# Fitting antibody loops to a bacterial zinc ribbon protein

A tryptophan on a helix, flanked by an arginine and a lysine, marks the site that this antibody Fv covers on its target, a bacterial zinc ribbon domain-containing protein.

Target sequence: MEGKVLCESCGMPIAGGKYCQYCVDEKGNLQTFEERFERMVQWVFGKEPSTPRAEVERRTRARMQTLPAWKEHPKLKAK

Starting Fv: VH: QVQLVQSGAEVKKPGASVKVSCKAFGYTFTYYDIHWVRQAPGQGLEWVGWIDPGTGYANYAQKFQGRVTMTRDTSISTAYMELSRLRSDDTAVYYCARAFDFTGILDIWGQGTMVTVSS VL: DIQMTQSPSSVSASVGDRVTIACRASESIKKYLNWYQQRPGKAPQLLIYAASNLQSGVPSRFSGSGSGTDFTLTINSLQPEDFATYYCQQGDSSRFTFGGGTKLEIK

Modelled complex:
């Protein structure tokens, strides 16, 4: 799919709008932070089953901090 | 234009190895994972494994552990799959396909590479 | 790994017919089910992602539904170019698995 914009939640190229269909529910609402975070963590484990969970979580938070939908989320800005 | 272009057909003897290449065009190579899927003649699709081109980490289907290695060269936007100790039942078309991050969607596929293993 | 069971393994139909293909997962895969079309001698092509979303360029006669473990692909008013093999694939786990395929043949 060749897109003119990037999904603000995951970065996938899309034709328009704010989010791709993968990142929203049936009503068009963005998935929760917790749901997105856990899926991304499990995806990294699929590549790196031996990497400690704490490191996987840290890298996942860093990735989400690059995304417009997530970078200002309270759970990424907490100390 | 977004596409994956694979290396040409190979004929191998049992016990040999084969290395198939998959060159990406029209997109940022390190943004999409590369999956390898094979199809024996007249059969269905069988997942072989995947590689993250950004990190080089790869993971393989249990059936292929110990015989397959997936690598990439980011300077030429190319992924590789090497299968060793070939057997006649490894005869198949081998496809590469890309998936964006955690979506699990294989949206662009290479044309396939026929690997024939015969005595 | 998550097993995907596809039925029927083949179906014979005529141009203009409506066909439904089923796919069942061994455990819940939520909405993470994709459908591919493979014409003879060609690579598979994405038709539907996340159970019900048509890939760009796919005709509206194709539709998908389901969630959890039970999914369907429906083709309304079959056209000659639709005679191909169809595969479902789960993308819930990063270790992808495919259904066995459904070959759609001209009656």
């Amino acid at each position: 799919m060749e897109g003119k914009v990037l999904c603000e939640s995951c970065g996938m190229p899309i034709a328009g709008g704010k989010y791709c269909q993968y990142c929203v529910d049936e009503k068009g609402n963005l998935q929760t932070f917790e749901e997105r975070f856990e899926r991304m963590v499990q995806w990294v484990f699929g590549k790196e089953p031996s990497t400690p969970r704490a490191e996987v979580e840290r890298r996942t938070r860093a990735r989400m901090q690059t995304l417009p939908a997530w970078k200002e989320h309270p759970k990424l800005k907490a100390k | 234009q977004v596409q994956l272009v694979q290396s040409g057909a190979e004929v191998k003897k049992p016990g040999a190895s084969v290395k198939v290449s998959c060159k990406a065009f029209g997109y940022t190579f390190t943004y999409y994972d590369i999956h390898w899927v094979r199809q024996a003649p007249g059969q269905g699709l069988e997942w072989v494994g995947w590689i993250d081109p950004g990190t080089g980490y790869a993971n393989y289907a249990q059936k292929f552990q110990g015989r397959v290695t997936m690598t990439r060269d980011t300077s030429i936007s190319t992924a590789y799959m090497e299968l060793s100790r070939l057997r006649s039942d490894d005869t198949a078309v081998y496809y590469c396909a890309r998936a964006f991050d955690f979506t699990g969607i294989l949206d662009i596929w290479g044309q396939g590479t026929m690997v024939t293993v015969s005595s | 790994d998550i097993q995907m069971t596809q039925s029927p393994s083949s179906v014979s139909a005529s141009v203009g017919d409506r066909v439904t293909i089923a796919c069942r997962a061994s455990e819940s895969i939520k909405k993470y089910l994709n459908w591919y079309q493979q014409r003879p001698g060609k690579a598979p092509q994405l038709l539907i992602y996340a159970a019900s979303n048509l890939q760009s360029g796919v005709p509206s006669r194709f539709s998908g539904s389901g969630s959890g473990t039970d999914f369907t692909l429906t083709i309304n008013s079959l056209q000659p170019e639709d005679f191909a093999t169809y595969y479902c694939q789960q993308g819930d786990s990063s270790r992808f698995t495919f259904g066995g395929g459904t070959k759609l043949e001209i009656k």

Every structure here is predicted, and every change in binding is computed from those structures rather than measured. Numbering is sequential along each chain, not by an antibody scheme. Antibody residues are marked VH or VL, and unmarked residues belong to the target. Each variant is compared with the parent sequence, the best design so far.

## The VH loops and their VL neighbors

Changing VH tyrosine 32 to leucine in CDR-H1 is predicted to diminish binding. The tyrosine only grazes Pro13, and leucine makes no lasting contact. The pose shifts and hydrogen bonds to Trp43 and Gly46 disappear, so the ring may help position the antibody.

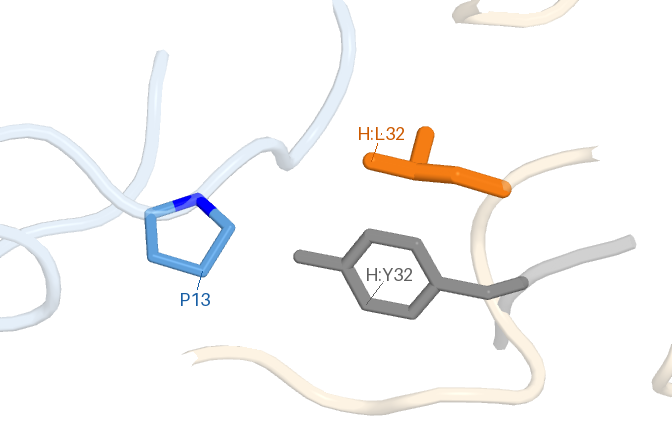
VH tyrosine 32 to leucine beside Pro13, with the old side chain gray, the new one orange and the target blue. Throughout, dashed lines are the polar contacts of just the one model drawn; the discussion ignores those that don't recur across predictions.

Combining VH aspartate 101 to glutamate, VL aspartate 92 to phenylalanine and VL serine 93 to threonine leaves predicted binding about the same. In CDR-H3, the longer acid preserves the salt bridge to Arg63. In CDR-L3, phenylalanine gives up a salt bridge to Arg39 but retains the backbone hydrogen bond, while threonine, like serine, just brushes Trp43.

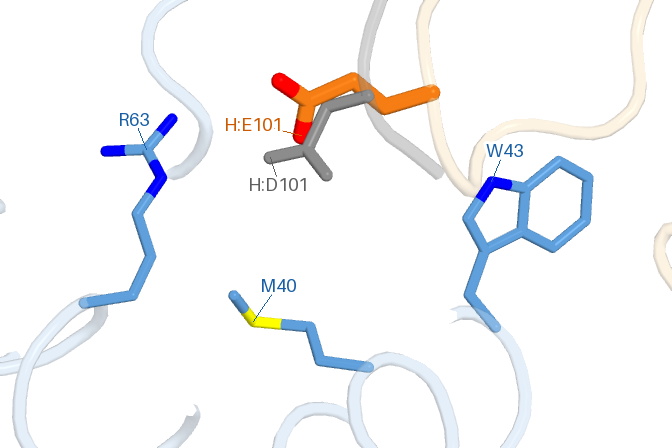
VH aspartate 101 to glutamate, with Met40, Trp43 and Arg63.

The pair VH tyrosine 57 to lysine and VH isoleucine 105 to valine comes out ahead in the prediction. In CDR-H2, lysine rests against Glu48 as tyrosine does and adds a salt bridge. In CDR-H3, valine maintains contact with Tyr22. Charge pairing is a plausible explanation, though neither edit is tested alone. Both enter the parent sequence.

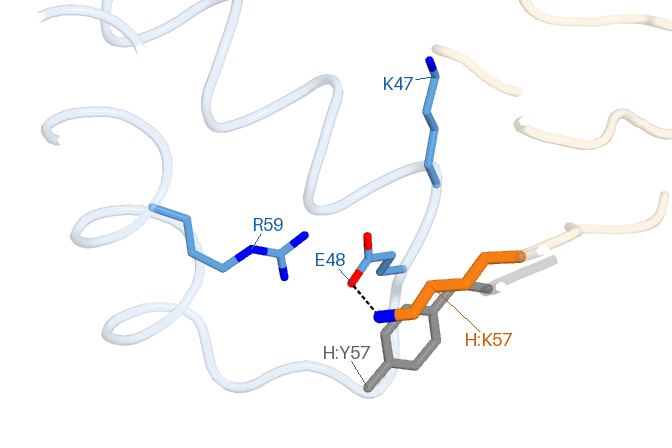
VH tyrosine 57 to lysine, with Lys47, Glu48 and Arg59.

Together, VH asparagine 59 to serine and VL tyrosine 32 to glutamate are computed to be strongly unfavorable. The shorter serine loses a hydrogen bond to the Gly46 backbone. In CDR-L1, glutamate touches Tyr22 and replaces a ring lying against Arg39 with a salt bridge, while VH Phe102 loses contact with Cys10 and Arg36. The new charge pair apparently cannot offset these losses.

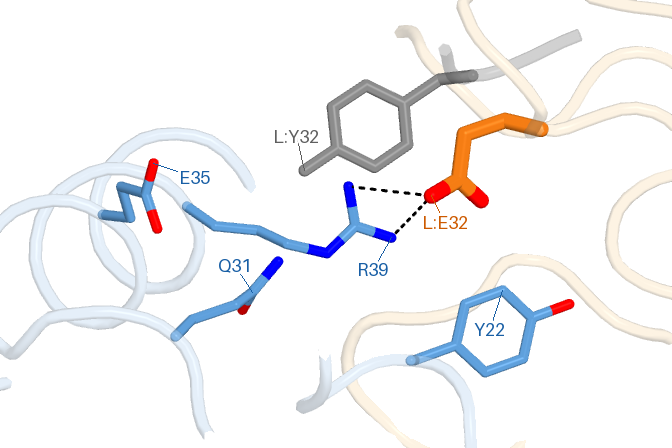
VL tyrosine 32 to glutamate, with Tyr22, Gln31, Glu35 and Arg39.

## CDR-L2 and CDR-L3

Editing VL asparagine 53 to arginine is predicted to boost binding. Asparagine has no consistent partner at this CDR-L2 position, whereas arginine donates a hydrogen bond to the Val24 backbone and lies against Glu26. Its length probably brings this acidic target loop within reach. The edit is carried forward.

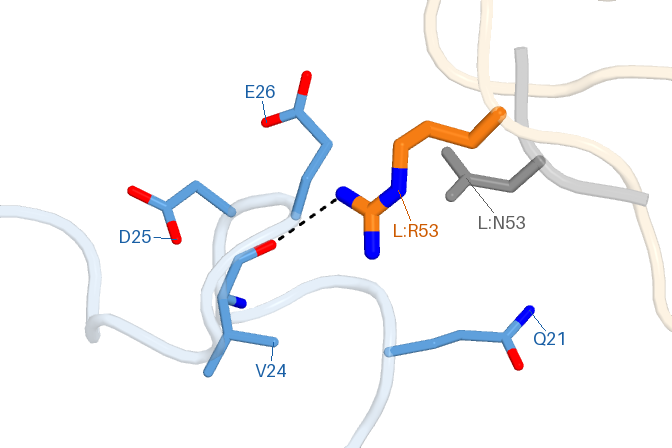
VL asparagine 53 to arginine, with Gln21, Val24, Asp25 and Glu26.

With VL glycine 91 to asparagine, predicted binding is essentially unchanged. This CDR-L3 position holds Arg39 through its backbone, which either residue can supply. Salt bridges to Lys47 appear elsewhere as the one from VL Asp92 to Arg39 goes, perhaps balancing out. The parent sequence keeps glycine.

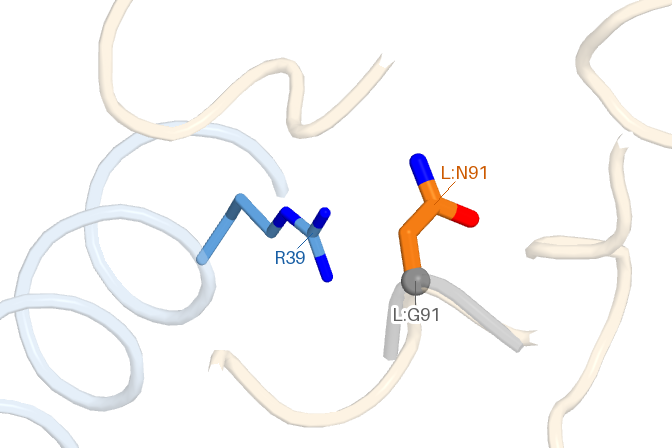
VL glycine 91 to asparagine beside Arg39.

The variant with VL serine 93 to methionine comes out far behind in the prediction. Methionine settles against Trp43, which serine scarcely reaches, but CDR-H3 loses contacts with Gly11 and Arg36 and its salt bridge to Arg63. Although other contacts form, the added bulk may disturb how the neighboring loop sits.

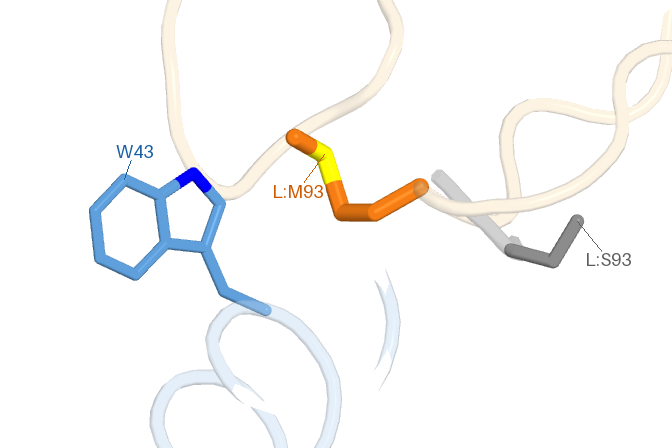
VL serine 93 to methionine beside Trp43.

Changing VL arginine 53 to lysine reduces predicted binding. The Val24 hydrogen bond and Glu26 contact vanish, leaving a faint touch on Gln21. Both side chains are positive, so arginine's reach and its branched, hydrogen-bonding tip seem to matter beyond charge alone.

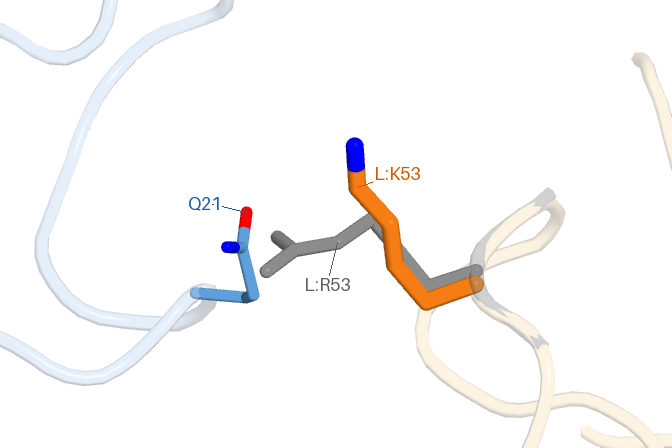
VL arginine 53 to lysine near Gln21, with the old binder superimposed on the new pose.

The edit VL serine 94 to threonine is computed to be favorable. Threonine retains the Trp43 contact, fits against Gly46 and hydrogen bonds to that residue's backbone. Its extra methyl group may fill a small space at the helix end while orienting the hydroxyl. It joins the parent sequence.

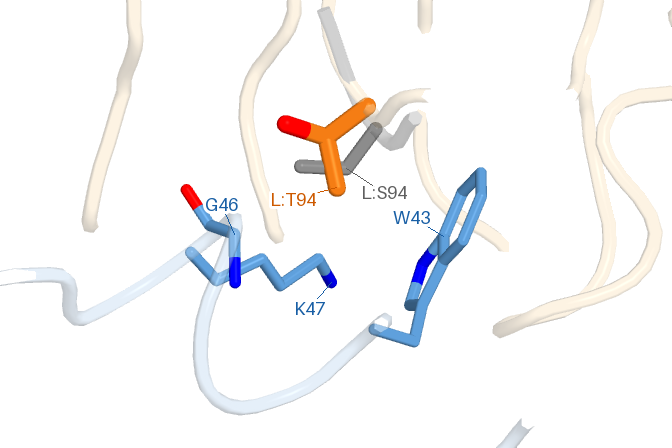
VL serine 94 to threonine, with Trp43, Gly46 and Lys47.

## The edges at Pro13 and Glu26

With VH tyrosine 31 to valine in CDR-H1, predicted binding is reduced. Both residues touch Pro13, though an aromatic face often suits proline better than a small branched group does. Hydrogen bonds from VL to Gln42 and Gly46 also disappear, a change that the local contacts do not explain.

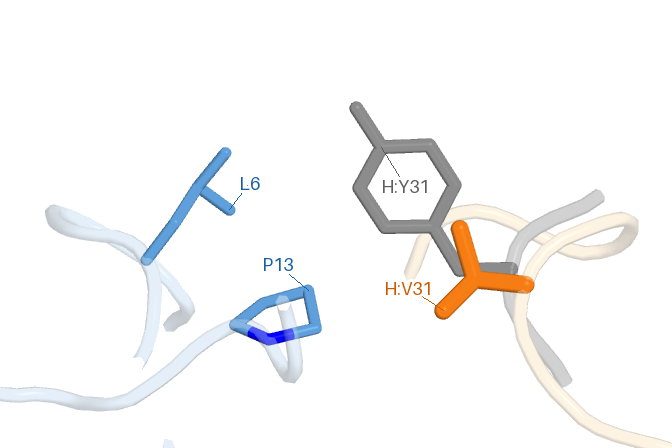
VH tyrosine 31 to valine, with Leu6 and Pro13.

Switching VL arginine 53 to tyrosine comes out behind in the prediction. The ring still meets Glu26 but loses Asp25 and the Val24 hydrogen bond. Asparagine and lysine also lack that bond, which supports it as a reason for arginine's advantage.

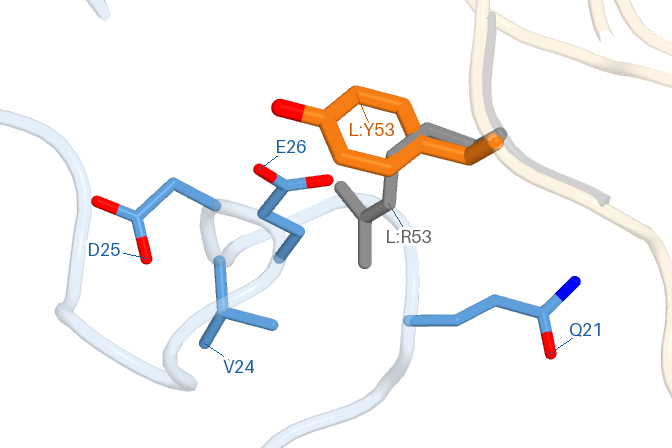
VL arginine 53 to tyrosine, with Gln21, Val24, Asp25 and Glu26.

## CDR-H3 and the surroundings of Arg39

Changing VH aspartate 101 to arginine is roughly neutral in the prediction. The Arg63 salt bridge and the backbone hydrogen bond to Trp43 are lost, and arginine leans on Met12 with its charge near the similarly positive Lys47. New contacts from other VH residues to Met12 and Trp43 may compensate. Aspartate stays in the parent sequence.

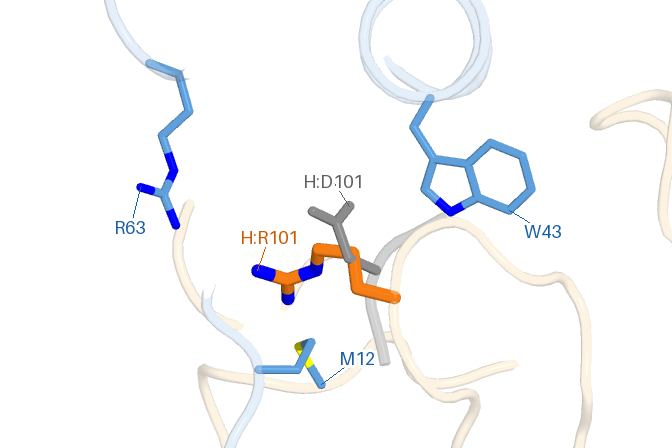
VH aspartate 101 to arginine, with Met12, Trp43 and Arg63.

A variant combining VH glycine 26 to histidine, VH aspartate 52 to glutamate and VH phenylalanine 102 to tryptophan improves predicted binding. VH position 26 has no stable target contact before or after, and either acid at VH position 52 pairs with Lys47. Tryptophan keeps phenylalanine's contacts with Cys10, Arg36, Arg39 and Trp43 and extends to Tyr22 and Cys23. Fuller occupation of this pocket may help, but the edits' effects cannot be separated. All three are carried forward.

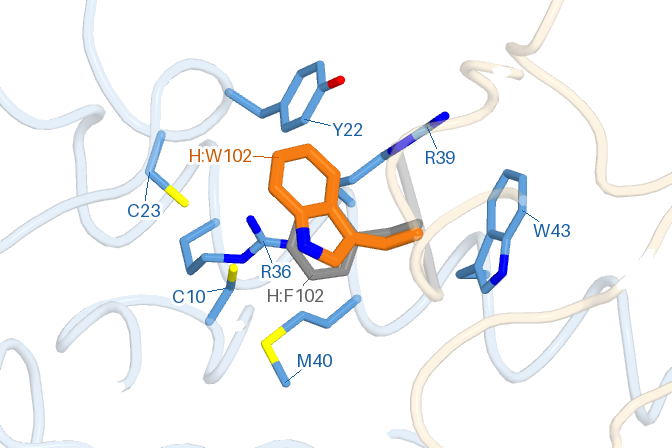
VH phenylalanine 102 to tryptophan among Cys10, Tyr22, Cys23, Arg36, Arg39, Met40 and Trp43.

After VH tryptophan 102 to serine, predicted binding is about level. Serine gives up Cys10, Tyr22 and Cys23, but hydrogen bonds to Arg36, still touches Arg39 and Trp43, and retains the backbone bond to Arg39. A polar contact may substitute for the lost surface, which cautions against crediting ring size alone for the previous gain. The parent sequence retains tryptophan.

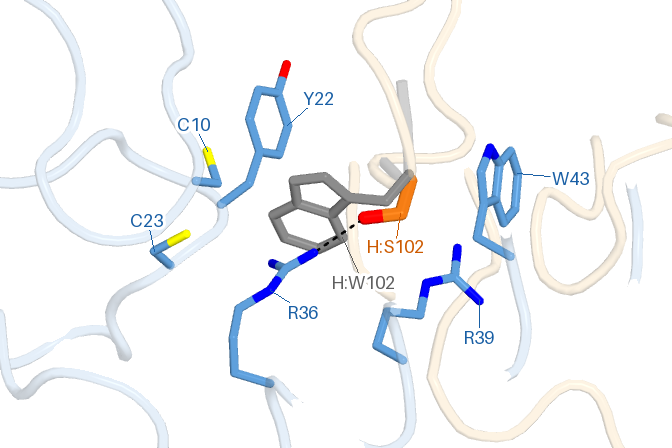
VH tryptophan 102 to serine among Cys10, Tyr22, Cys23, Arg36, Arg39 and Trp43.

Pairing VH tryptophan 102 to tyrosine with VH glycine 104 to glutamate is predicted to diminish binding. Tyrosine contacts only Met40 and Trp43, without the backbone bond to Arg39. Glutamate forms a salt bridge with Arg39 and presses on Trp43, both of which glycine merely skims. Adding a side chain here may displace the loop, though either edit could be responsible.

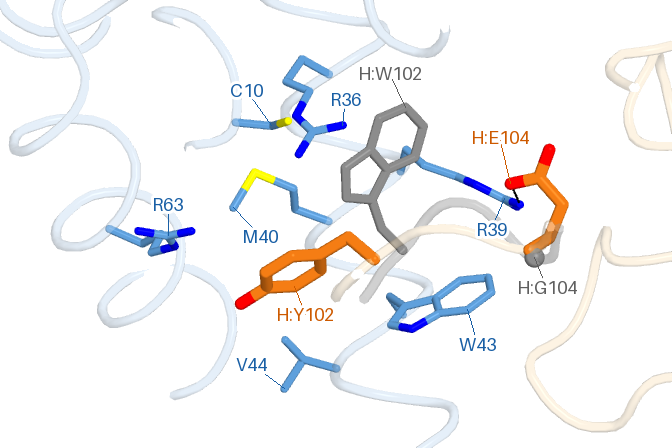
VH tryptophan 102 to tyrosine and VH glycine 104 to glutamate, with target residues including Arg36, Arg39, Met40 and Trp43.

The edit VL aspartate 92 to tyrosine makes little difference to predicted binding and is not kept. The Arg39 salt bridge and a side-chain hydrogen bond to Gln42 give way to ring contact with Gln42, while backbone bonds to both persist. As with phenylalanine earlier, the backbone appears to matter more here than the charge.

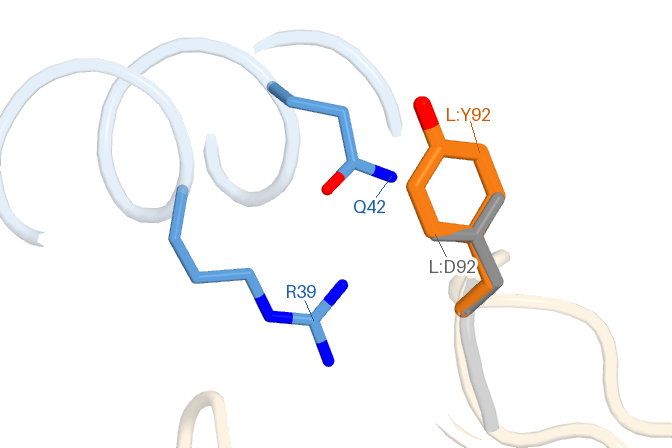
VL aspartate 92 to tyrosine, with Arg39 and Gln42.

## The interface as a whole

The best design carries VH His26, VH Glu52, VH Lys57, VH Trp102, VH Val105, VL Arg53 and VL Thr94, and comes out far ahead of the starting Fv in the prediction. In its confidently modelled interface, VH Lys57 hydrogen bonds to the Lys47 backbone, so its earlier Glu48 salt bridge is not a fixed feature.

Final Fv: VH: QVQLVQSGAEVKKPGASVKVSCKAFHYTFTYYDIHWVRQAPGQGLEWVGWIEPGTGKANYAQKFQGRVTMTRDTSISTAYMELSRLRSDDTAVYYCARAFDWTGVLDIWGQGTMVTVSS VL: DIQMTQSPSSVSASVGDRVTIACRASESIKKYLNWYQQRPGKAPQLLIYAASRLQSGVPSRFSGSGSGTDFTLTINSLQPEDFATYYCQQGDSTRFTFGGGTKLEIK

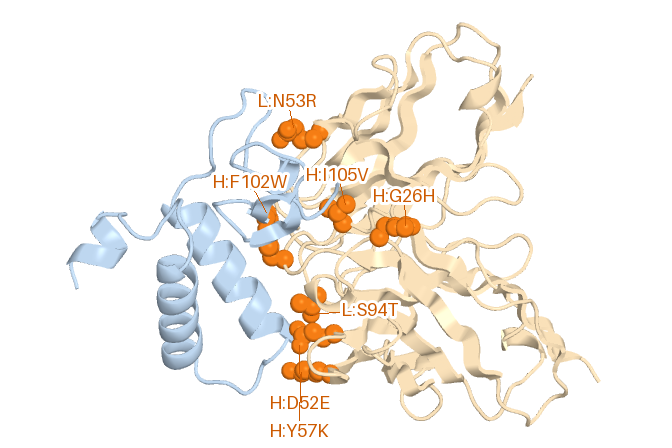
The final complex, with the target pale blue, the antibody pale orange and side chains that differ from the start as orange spheres.

The predictions favor a binder that surrounds Arg39 and Trp43 with CDR-H3 and CDR-L3. Backbone hydrogen bonds from VH position 102 and VL positions 91 and 92 hold Arg39, and these positions tolerate some variety: tryptophan and serine fare similarly at VH 102. Around this center, the favored design uses aromatic rings at VH 31 and VH 100 against Pro13, and acids at VH 33 and VH 52 against Lys47.

The clearest individual preferences are arginine at VL 53, reaching the Val24 backbone, and threonine at VL 94, reaching the Gly46 backbone. Lysine at VH 57 and valine at VH 105 are favored as a pair. The predictions disfavor trading the CDR-H1 tyrosines for smaller aliphatic residues, placing lysine or tyrosine at VL 53, and putting methionine at VL 93. They also disfavor both combinations that add a glutamate beside Arg39, where a new salt bridge comes with the loss of established contacts.